The target was a bacterial putative toxin-antitoxin system toxin component of the PIN family.

Target sequence: MLRIVIDTNIWIRALLGGKVTLPVLRAWQTGKFQVVVSQPLLDELDKVWQRPRLKNRINAEHAVILLEQLNWRGIMVEPTTIPPRCRDPKDHPD

Starting antibody Fv, with heavy chain (HC) and light chain (LC) each numbered sequentially: VH: EVQLQQSGAELVKPGASVKLSCKASGYTFTNYFIHWVKQRPGQGLEWIGLIYPRSGIEYYNEKFKTRATLTVDKSSSTAYMQLSSLTSEDSAVYYCARRNLDEDTSLYDVWGTGTTVTVSS VL: QIVLTQSPALMAASPGEKVTITCSVSSSLVDSYFHWYQQKSETSPKPWIYGASNLASGVPIRFSGSGSGTSYSLTISSLEAEDAATYYCQQTFSGSYTFGGGTKLEIK

Here is the predicted structure of the unmutated complex.
Amino acid sequence: MLRIVIDTNIWIRALLGGKVTLPVLRAWQTGKFQVVVSQPLLDELDKVWQRPRLKNRINAEHAVILLEQLNWRGIMVEPTTIPPRCRDPKDHPD
Amino acid sequence: EVQLQQSGAELVKPGASVKLSCKASGYTFTNYFIHWVKQRPGQGLEWIGLIYPRSGIEYYNEKFKTRATLTVDKSSSTAYMQLSSLTSEDSAVYYCARRNLDEDTSLYDVWGTGTTVTVSS
Amino acid sequence: QIVLTQSPALMAASPGEKVTITCSVSSSLVDSYFHWYQQKSETSPKPWIYGASNLASGVPIRFSGSGSGTSYSLTISSLEAEDAATYYCQQTFSGSYTFGGGTKLEIK
């Protein structure tokens, strides 16, 4: 199953009803591929769609449903963080 | 039968807060958005905000965003609106209403009975 | 912000007359996002017409909705006394879900 990271601006274009982005959204909703998300991405999407120039062009119910679907159906990953300093697993017996 | 039963009238002082309830019955509470609407005496209808009961995600009219808080209790099928820092301009009837998720053509198909809030000094 | 402007704000008509109420919208809508409600004194608004032209359950066939884009109308073909009410238009497209200011219809 193909796993895809989709940027916030593509989700925004889908919420605006874009001809290119709506088919991508529907393909995801029907299970054609999996979407990888992170909490910062979801938080960014939530803030961006509410910007004054966008909120008058986006249906709030559609945005709320999309956020819930991403949270429910998305493959959640943590953003890249500084990993703890670990040696070779053989050197850190545990 | 589908119903939205709202709490009784409130008489409050300026600066106080009020928490209004909206109890749903006769349908699956988590399948419908709940919207809140304000109507001042002799004036029209003003949208306050919405909440999706399944997720608890809310969205507000900018005019109310700093003073209104929408919540749900799924176990009792009840939606709540708390409004803080009340002034005489908040004296109104407050409605909850549900909206069907199935089609964009839906309107608010079921309205609550309304709660009258009177803010007096 | 999509603004809905109803006209007239107040009108009176006699039983049997044809009544038309209008709602102008500041931005073009797809009709599926445009609705009408009826509200009688001391009661909650009732669903009346949805998607511009579809009658809600229980609404008499003397009512109809028409229009598109930026101009919508509610028409009563032959007014009856029970039609005295305030009628509100609403859009559900943008995130503010705005209503018109209302048209109060009185019976003479």
């Amino acid at each position: 199953m193909l796993r895809i990271v989709i940027d916030t601006n593509i989700w925004i274009r889908a919420l605006l009803g874009g001809k290119v982005t709506l088919p991508v959204l529907r393909a995801w909703q029907t299970g054609k591929f999996q979407v990888v998300v992170s909490q910062p991405l979801l938080d960014e999407l939530d803030k961006v769609w509410q910007r004054p120039r966008l909120k008058n062009r986006i249906n709030a119910e559609h945005a709320v449903i999309l956020l819930e679907q991403l949270n429910w159906r998305g493959i959640m990953v943590e953003p890249t963080t500084i990993p703890p300093r670990c040696r070779d697993p053989k050197d850190h017996p545990d | 039968e589908v119903q939205l039963q709202q709490s009784g009238a409130e008489l409050v002082k300026p600066g106080a807060s009020v928490k209004l309830s909206c109890k749903a019955s006769g349908y699956t509470f988590t399948n419908y958005f709940i919207h809140w609407v304000k109507q001042r005496p002799g004036q029209g209808l003003e949208w306050i905000g919405l909440i999706y009961p399944r997720s608890g995600i809310e969205y507000y009219n900018e005019k109310f965003k700093t003073r209104a808080t929408l919540t749900v209790d799924k176990s009792s099928s009840t939606a709540y609106m708390q409004l803080s820092s009340l002034t005489s301009e908040d004296s109104a009837v407050y409605y909850c209403a549900r909206r069907n998720l199935d089609e964009d053509t839906s309107l608010y198909d079921v309205w609550g009975t309304g709660t009258t809030v009177t803010v007096s000094s | 912000q999509i603004v809905l402007t109803q006209s007239p704000a107040l009108m009176a008509a006699s039983p049997g007359e044809k009544v038309t109420i209008t709602c102008s919208v500041s931005s073009s809508l797809v009709d599926s996002y445009f609705h009408w409600y009826q509200q009688k004194s001391e009661t909650s608004p009732k669903p009346w017409i949805y998607g511009a032209s579809n009658l809600a359950s229980g609404v008499p066939i003397r009512f109809s909705g028409s229009g598109s884009g930026t101009s919508y109308s509610l028409t009563i073909s032959s007014l009856e006394a029970e039609d005295a009410a305030t009628y509100y238009c609403q859009q559900t497209f943008s995130g503010s879900y705005t209503f018109g200011g209302g048209t109060k219809l009185e019976i003479k």

Every structure and binding change described here came from computer prediction, and none was measured in the lab.

## Candidate 1: HC 33 and 55

HC Phe33Val with HC Ser55Arg underperformed the starting design in silico by a wide margin. HC Phe33, in CDR-H1, had rested against target Glu61, Val64 and Ile65, while HC Ser55, in CDR-H2, had lain against Glu68 on the same target helix. The candidate could not be placed reliably, so its new contacts were unknown. Valine is hydrophobic but much shorter than phenylalanine and may have left that helix face uncovered, although the bulky arginine could also have contributed. The starting design remained the running best.

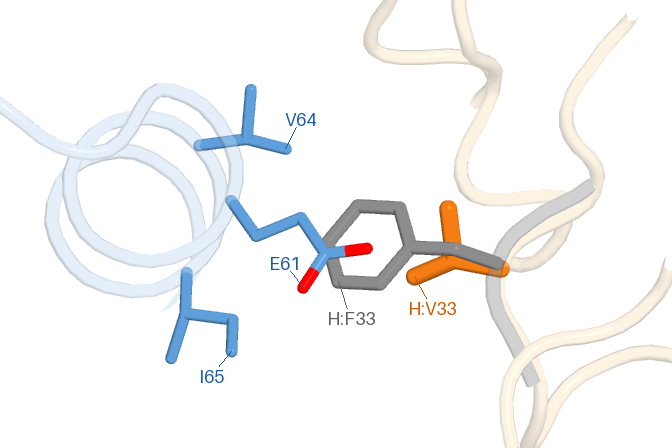
HC Phe33Val near target Glu61, Val64 and Ile65, with the variant laid onto the earlier pose, the old side chain gray, the new one orange and target residues blue. Here and below, any dashes link polar atoms that lie close in one sampled model; only those that persist from model to model count as bonds in the text.

## Candidate 2: HC 50 and 55

HC Leu50Gly and HC Ser55Asp left predicted binding essentially unchanged. HC Leu50, in CDR-H2, had only grazed target Ala60, Glu61 and Val64. Neither the glycine nor the aspartate, which brought a like charge toward target Glu68, kept a stable contact.

The binder shifted instead. HC Tyr52 gained a hydrogen bond to target Glu68, HC Tyr59 gained one to Glu61, and HC Ile57 settled against Trp49. In exchange, HC Tyr59 left target Trp49 and Gln50, and LC Thr92 lost its backbone hydrogen bond to Asn59. Gains and losses apparently balanced, and neither substitution was kept.

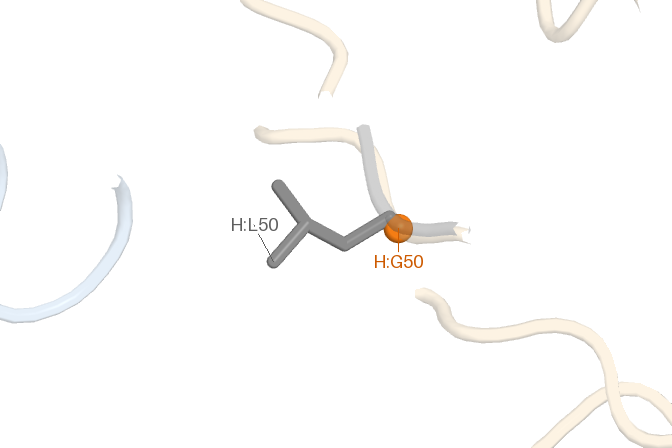
HC Leu50Gly, with the old binder laid onto the new pose and no target residue near enough to be drawn.

## Candidate 3: HC 50 and 54

The pairing of HC Leu50Pro and HC Arg54Ile was inferior by the score and was dropped. HC Arg54, in CDR-H2, had formed a salt bridge with target Glu68, which isoleucine cannot do. Since glycine had been tolerated at HC 50, losing the leucine's slight contacts seemed an unlikely cause, but proline restricts the backbone and might have distorted it. With no dependable pose, the two explanations could not be separated.

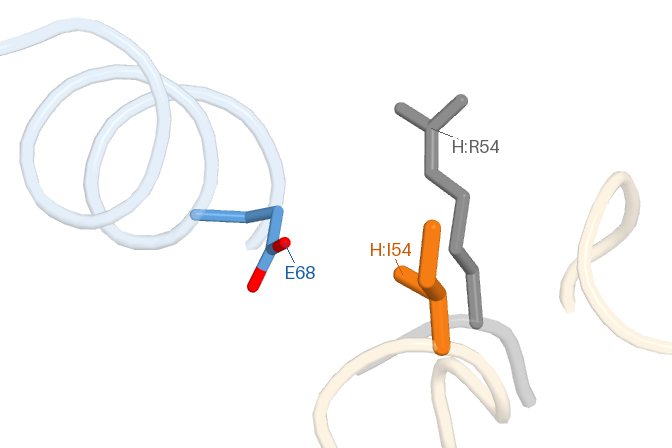
HC Arg54Ile beside target Glu68.

## Candidate 4: HC 55 and LC 97

Together, HC Ser55Thr and LC Tyr97Ile were predicted to weaken binding greatly. LC Tyr97, in CDR-L3, had packed against target Ala60 and hydrogen-bonded to Asn59 and to the backbone of Ala60 and Glu61, where a target loop entered the helix. The new arrangement was too uncertain to read. Threonine added only a methyl group near target Glu68, so losing the long, flat tyrosine side chain was the likelier cause, though this was not isolated. The running best stood.

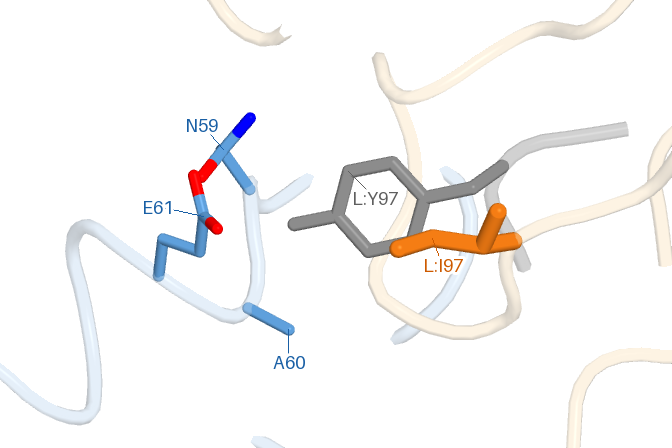
LC Tyr97Ile next to target Asn59, Ala60 and Glu61.

## Candidate 5: HC 33 and 57

A candidate carrying HC Phe33Val and HC Ile57Leu was far inferior by the score and was discarded. HC Ile57, in CDR-H2, had shared target Val64 with the ring of HC Phe33, so both substitutions altered the cover over one hydrophobic spot. No trustworthy pose emerged. Because leucine preserves isoleucine's size and hydrophobicity, suspicion fell mainly on the valine, which this candidate had in common with candidate 1.

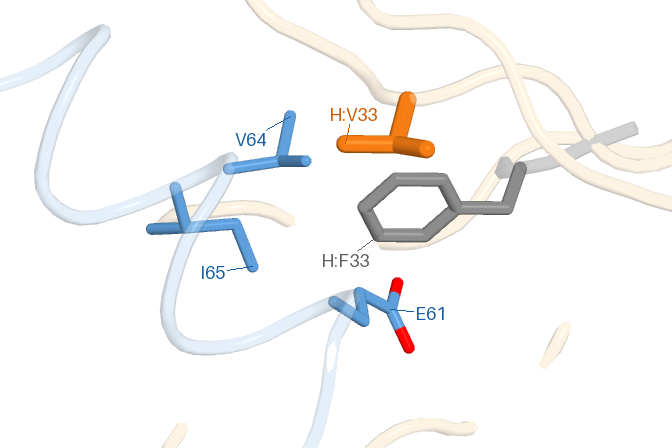
HC Phe33Val facing target Glu61, Val64 and Ile65.

## Candidate 6: HC 33 and 99

With HC Phe33Lys and HC Arg99Asp, the design underperformed badly in silico, and neither was retained. HC Arg99, in CDR-H3, had packed against target Glu61 and formed a salt bridge with it. The prediction offered no credible replacement contacts. Aspartate would have put a negative charge beside that glutamate, and lysine would have traded an aromatic ring for a flexible, charged chain beside target Val64 and Ile65. Either mismatch could have been costly.

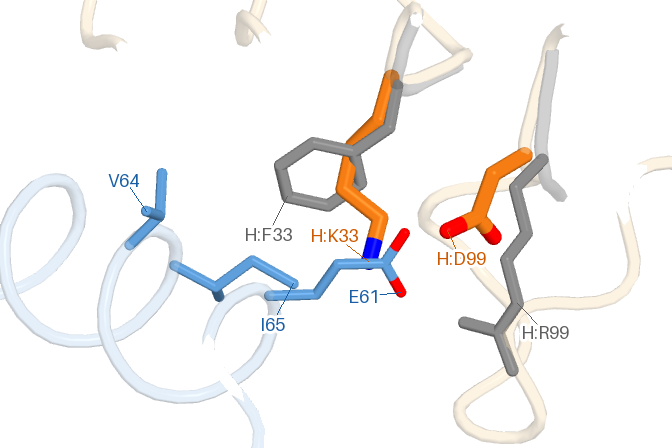
HC Phe33Lys and HC Arg99Asp near target Glu61, Val64 and Ile65, with the variant laid onto the earlier pose.

## Candidate 7: HC 33 and LC 33

HC Phe33Tyr plus LC Tyr33Leu was predicted to weaken binding sharply and was set aside. LC Tyr33, in CDR-L1, had just brushed target Asn59 and His62, and tyrosine at HC 33 preserved the ring that had covered the target helix. The old contacts therefore did not explain so large a loss, and the new pose was unreliable. The added hydroxyl may have fitted poorly, or the LC tyrosine may have mattered more than its contacts suggested.

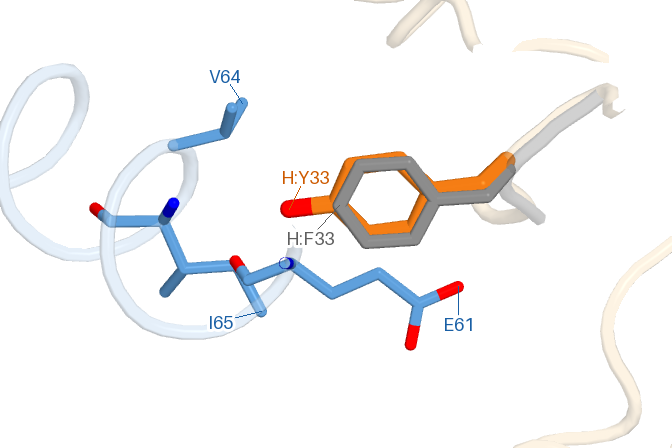
HC Phe33Tyr near target Glu61, Val64 and Ile65, with the variant laid onto the earlier pose.

## Candidate 8: LC 33 and 97

Introducing LC Tyr33Trp and LC Tyr97Trp gave a design inferior by the score, so the running best was unchanged. Both tyrosines had been near target Asn59, and LC Tyr97 had also engaged Ala60 and Glu61. The tryptophans could not be positioned with any certainty. They kept aromatic character, but their larger rings may have crowded the start of the target helix.

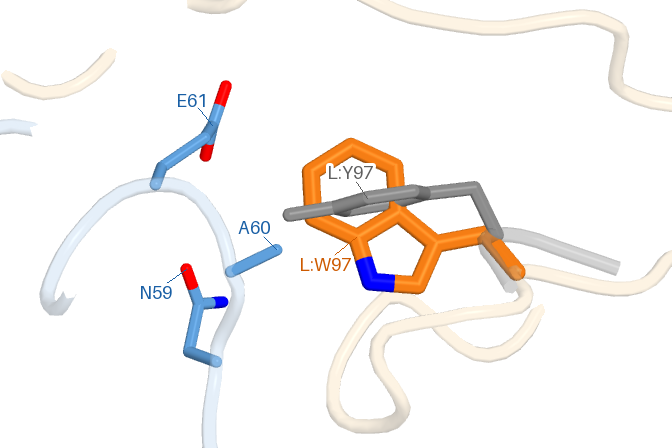
LC Tyr97Trp alongside target Asn59, Ala60 and Glu61.

## Candidate 9: HC 33 and 57

HC Phe33Asn combined with HC Ile57Phe heavily underperformed the running best in silico and was not kept. Both original residues had lain against target Val64, and no convincing pose formed without them. Small, polar asparagine was probably a poor partner for target Val64 and Ile65. A new ring at HC 57 did not rescue the design and might have caused crowding of its own.

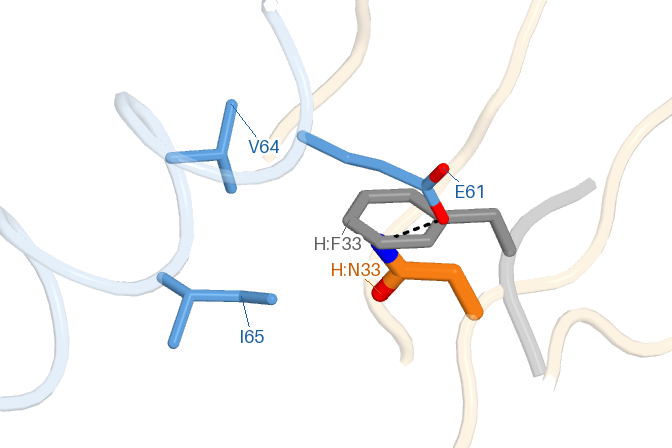
HC Phe33Asn opposite target Glu61, Val64 and Ile65.

## Candidate 10: HC 33 and LC 33

Predicted binding weakened with HC Phe33Val and LC Tyr33Ala, and both were rejected. They removed the ring over target Glu61, Val64 and Ile65 and the ring near Asn59 and His62, leaving the pose unresolved. HC Phe33Val had now fared poorly with three different partners, which supported a need for phenylalanine there. The contacts did not explain why this loss was milder than those of candidates 1 and 5.

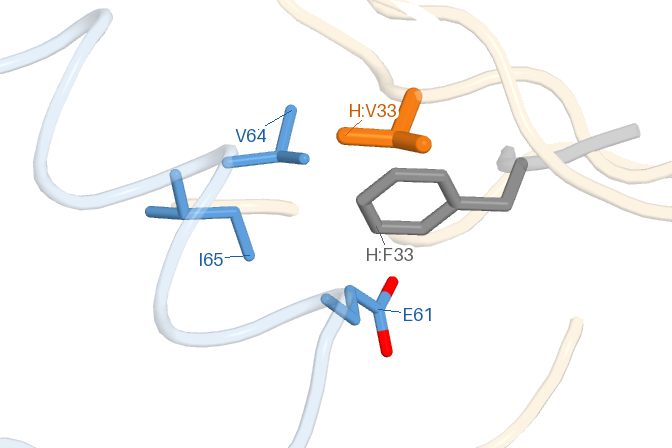
HC Phe33Val by target Glu61, Val64 and Ile65.

## Candidate 11: HC 58 and LC 93

HC Glu58Lys and LC Phe93Tyr performed on a par with the running best in silico. HC 58, in CDR-H2, had no lasting target contact before or after its charge was reversed. In CDR-L3, LC Tyr93 lost the phenylalanine's packing against target Arg57 but kept the backbone hydrogen bond to Asn59, suggesting that the ring's contact contributed little. Neither substitution was carried forward.

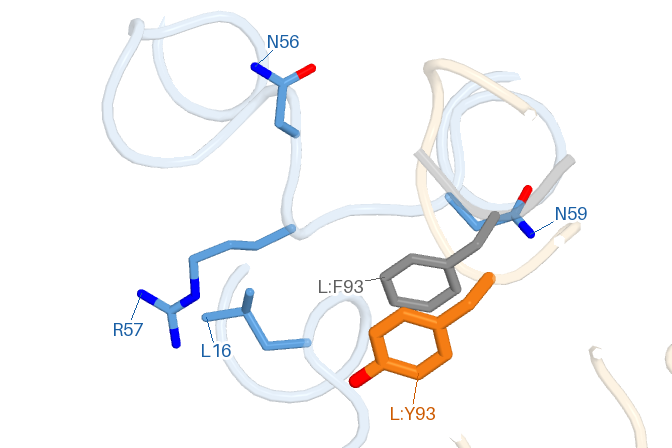
LC Phe93Tyr with target Leu16, Asn56, Arg57 and Asn59.

## Candidate 12: HC 50 and 52

HC Leu50Lys with HC Tyr52Arg proved markedly inferior by the score and was abandoned. HC Tyr52, in CDR-H2, had lain across target Val64 and Glu68, and HC Leu50 had sat near Ala60, Glu61 and Val64. Positive charges might have seemed suited to those glutamates, yet no reliable pose resulted. Plausibly, the lysine was hard to bury near the target's nonpolar residues, or the arginine could not replace the ring's packing.

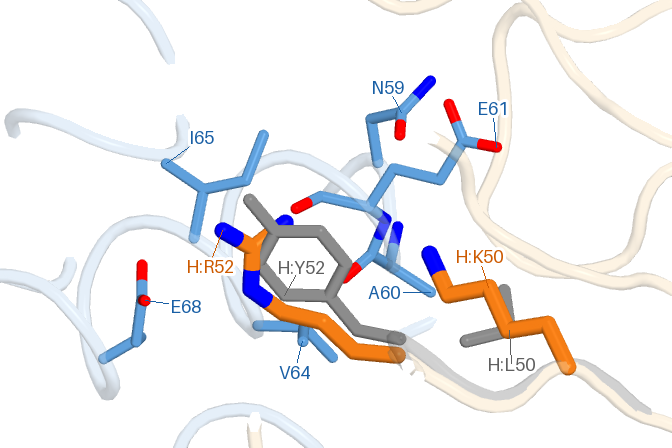
HC Tyr52Arg and HC Leu50Lys near target Ala60, Glu61, Val64 and Glu68, with the variant laid onto the earlier pose.

## Candidate 13: HC 99 and LC 97

HC Arg99Ser and LC Tyr97Phe outperformed the starting design in silico and became the running best. HC Ser99 replaced the arginine's salt bridge and packing with a hydrogen bond to target Glu61. LC Phe97 gave up the tyrosine's hydrogen bonds and its contact with target Ala60, and packed against Glu61 instead. Elsewhere, HC Ser106 gained a hydrogen bond to target Glu61 and HC Ile57 reached Glu68, while LC Phe93 lost its backbone hydrogen bond to Asn59.

Removing the long arginine may have let small hydroxyl groups gather around the glutamate, which an aspartate at HC 99 would have repelled. At LC 97, comparison with isoleucine and tryptophan suggested that a ring of the right size mattered more than the hydroxyl. Neither substitution could be credited alone.

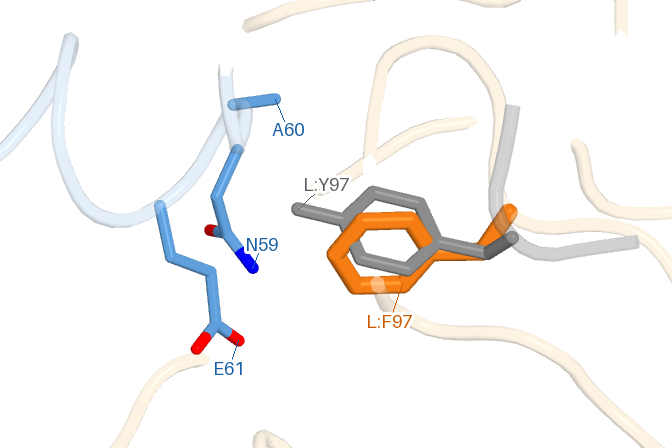
LC Tyr97Phe beside target Asn59, Ala60 and Glu61.

## Candidate 14: LC 94 and 95

Adding LC Ser94Gly and LC Gly95Ser was predicted to strengthen binding over candidate 13, and both joined the running best. In CDR-L3, LC Ser94 had packed against target Asn56, whereas the glycine only skimmed Lys55, Asn56 and Ile58 through Ala60. LC Ser95 kept the former glycine's backbone-to-backbone hydrogen bonds with target Lys55 and Ile58, adding packing against Lys55 and a further hydrogen bond to its backbone. LC Tyr33 also came to rest on target His62.

The exchange probably put the hydroxyl where it could reach exposed target backbone, with the flexible glycine perhaps easing the fit.

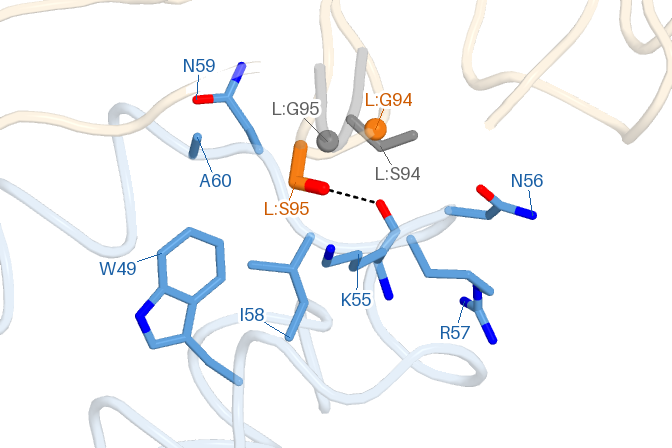
LC Gly95Ser and LC Ser94Gly with target Trp49 and the stretch from Lys55 to Ala60.

## Candidate 15: HC 57 and 100

HC Ile57Arg with HC Asn100His was superior by the score to candidate 14, and both were carried forward. HC Arg57 preserved the isoleucine's packing on target Val64 and added a salt bridge to Asp46. Arginine's hydrocarbon stem can cover a nonpolar spot while its charged tip reaches farther, something leucine and phenylalanine could not offer. HC 100, in CDR-H3, made no persistent target contact as either residue, although an indirect effect remained possible.

There were trade-offs around target Glu68, which lost its salt bridge with HC Arg54 and its packing against HC Ser55. HC Asp104 also switched to hydrogen-bonding target His62 through the backbone.

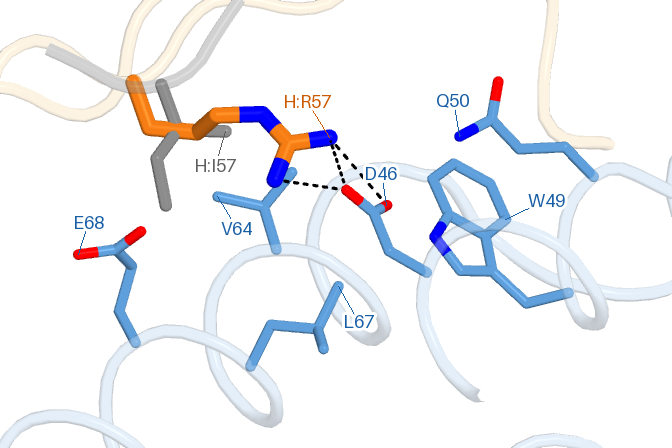
HC Ile57Arg among target Asp46, Trp49, Gln50, Val64, Leu67 and Glu68.

## The final design

Candidate 15 was the best overall and far outperformed the starting design in silico, although its predicted interface carried only moderate confidence. It combined HC Ile57Arg, HC Arg99Ser, HC Asn100His, LC Ser94Gly, LC Gly95Ser and LC Tyr97Phe.

Final sequence: VH: EVQLQQSGAELVKPGASVKLSCKASGYTFTNYFIHWVKQRPGQGLEWIGLIYPRSGREYYNEKFKTRATLTVDKSSSTAYMQLSSLTSEDSAVYYCARSHLDEDTSLYDVWGTGTTVTVSS VL: QIVLTQSPALMAASPGEKVTITCSVSSSLVDSYFHWYQQKSETSPKPWIYGASNLASGVPIRFSGSGSGTSYSLTISSLEAEDAATYYCQQTFGSSFTFGGGTKLEIK

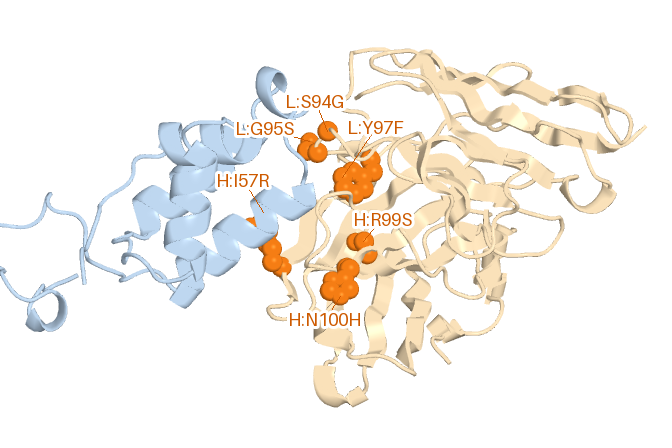
The whole final complex, with the target pale blue, the binder pale orange and side chains differing from the start shown as orange spheres.

## What the predictions favored

The predictions favored aromatic cover over the target's helices: HC Phe33 on Glu61, Val64 and Ile65, HC Tyr52 on Val64 and Glu68, and HC Tyr59 on Trp49, Gln50 and Ala60. Target Glu61 was best served by hydrogen bonds from HC His35, Ser99 and Ser106, with LC Phe97 packed alongside, and did not need a salt bridge. Positive charge suited HC 57, where arginine reached target Asp46 while still covering Val64.

Along the target stretch from Lys55 to Asn59, the favored pattern was backbone hydrogen bonding from LC Thr92, Phe93 and Ser95, with glycine at LC 94. Nearby, LC Tyr33 and HC Asp104 lay against target His62.

Because every substitution came paired, the cautions remained inferences. The predictions argued most consistently against replacing HC Phe33. They also disfavored candidates that replaced LC Tyr33 or HC Tyr52, put isoleucine or tryptophan at LC 97, put proline or lysine at HC 50, or set an acidic residue at HC 99 beside target Glu61.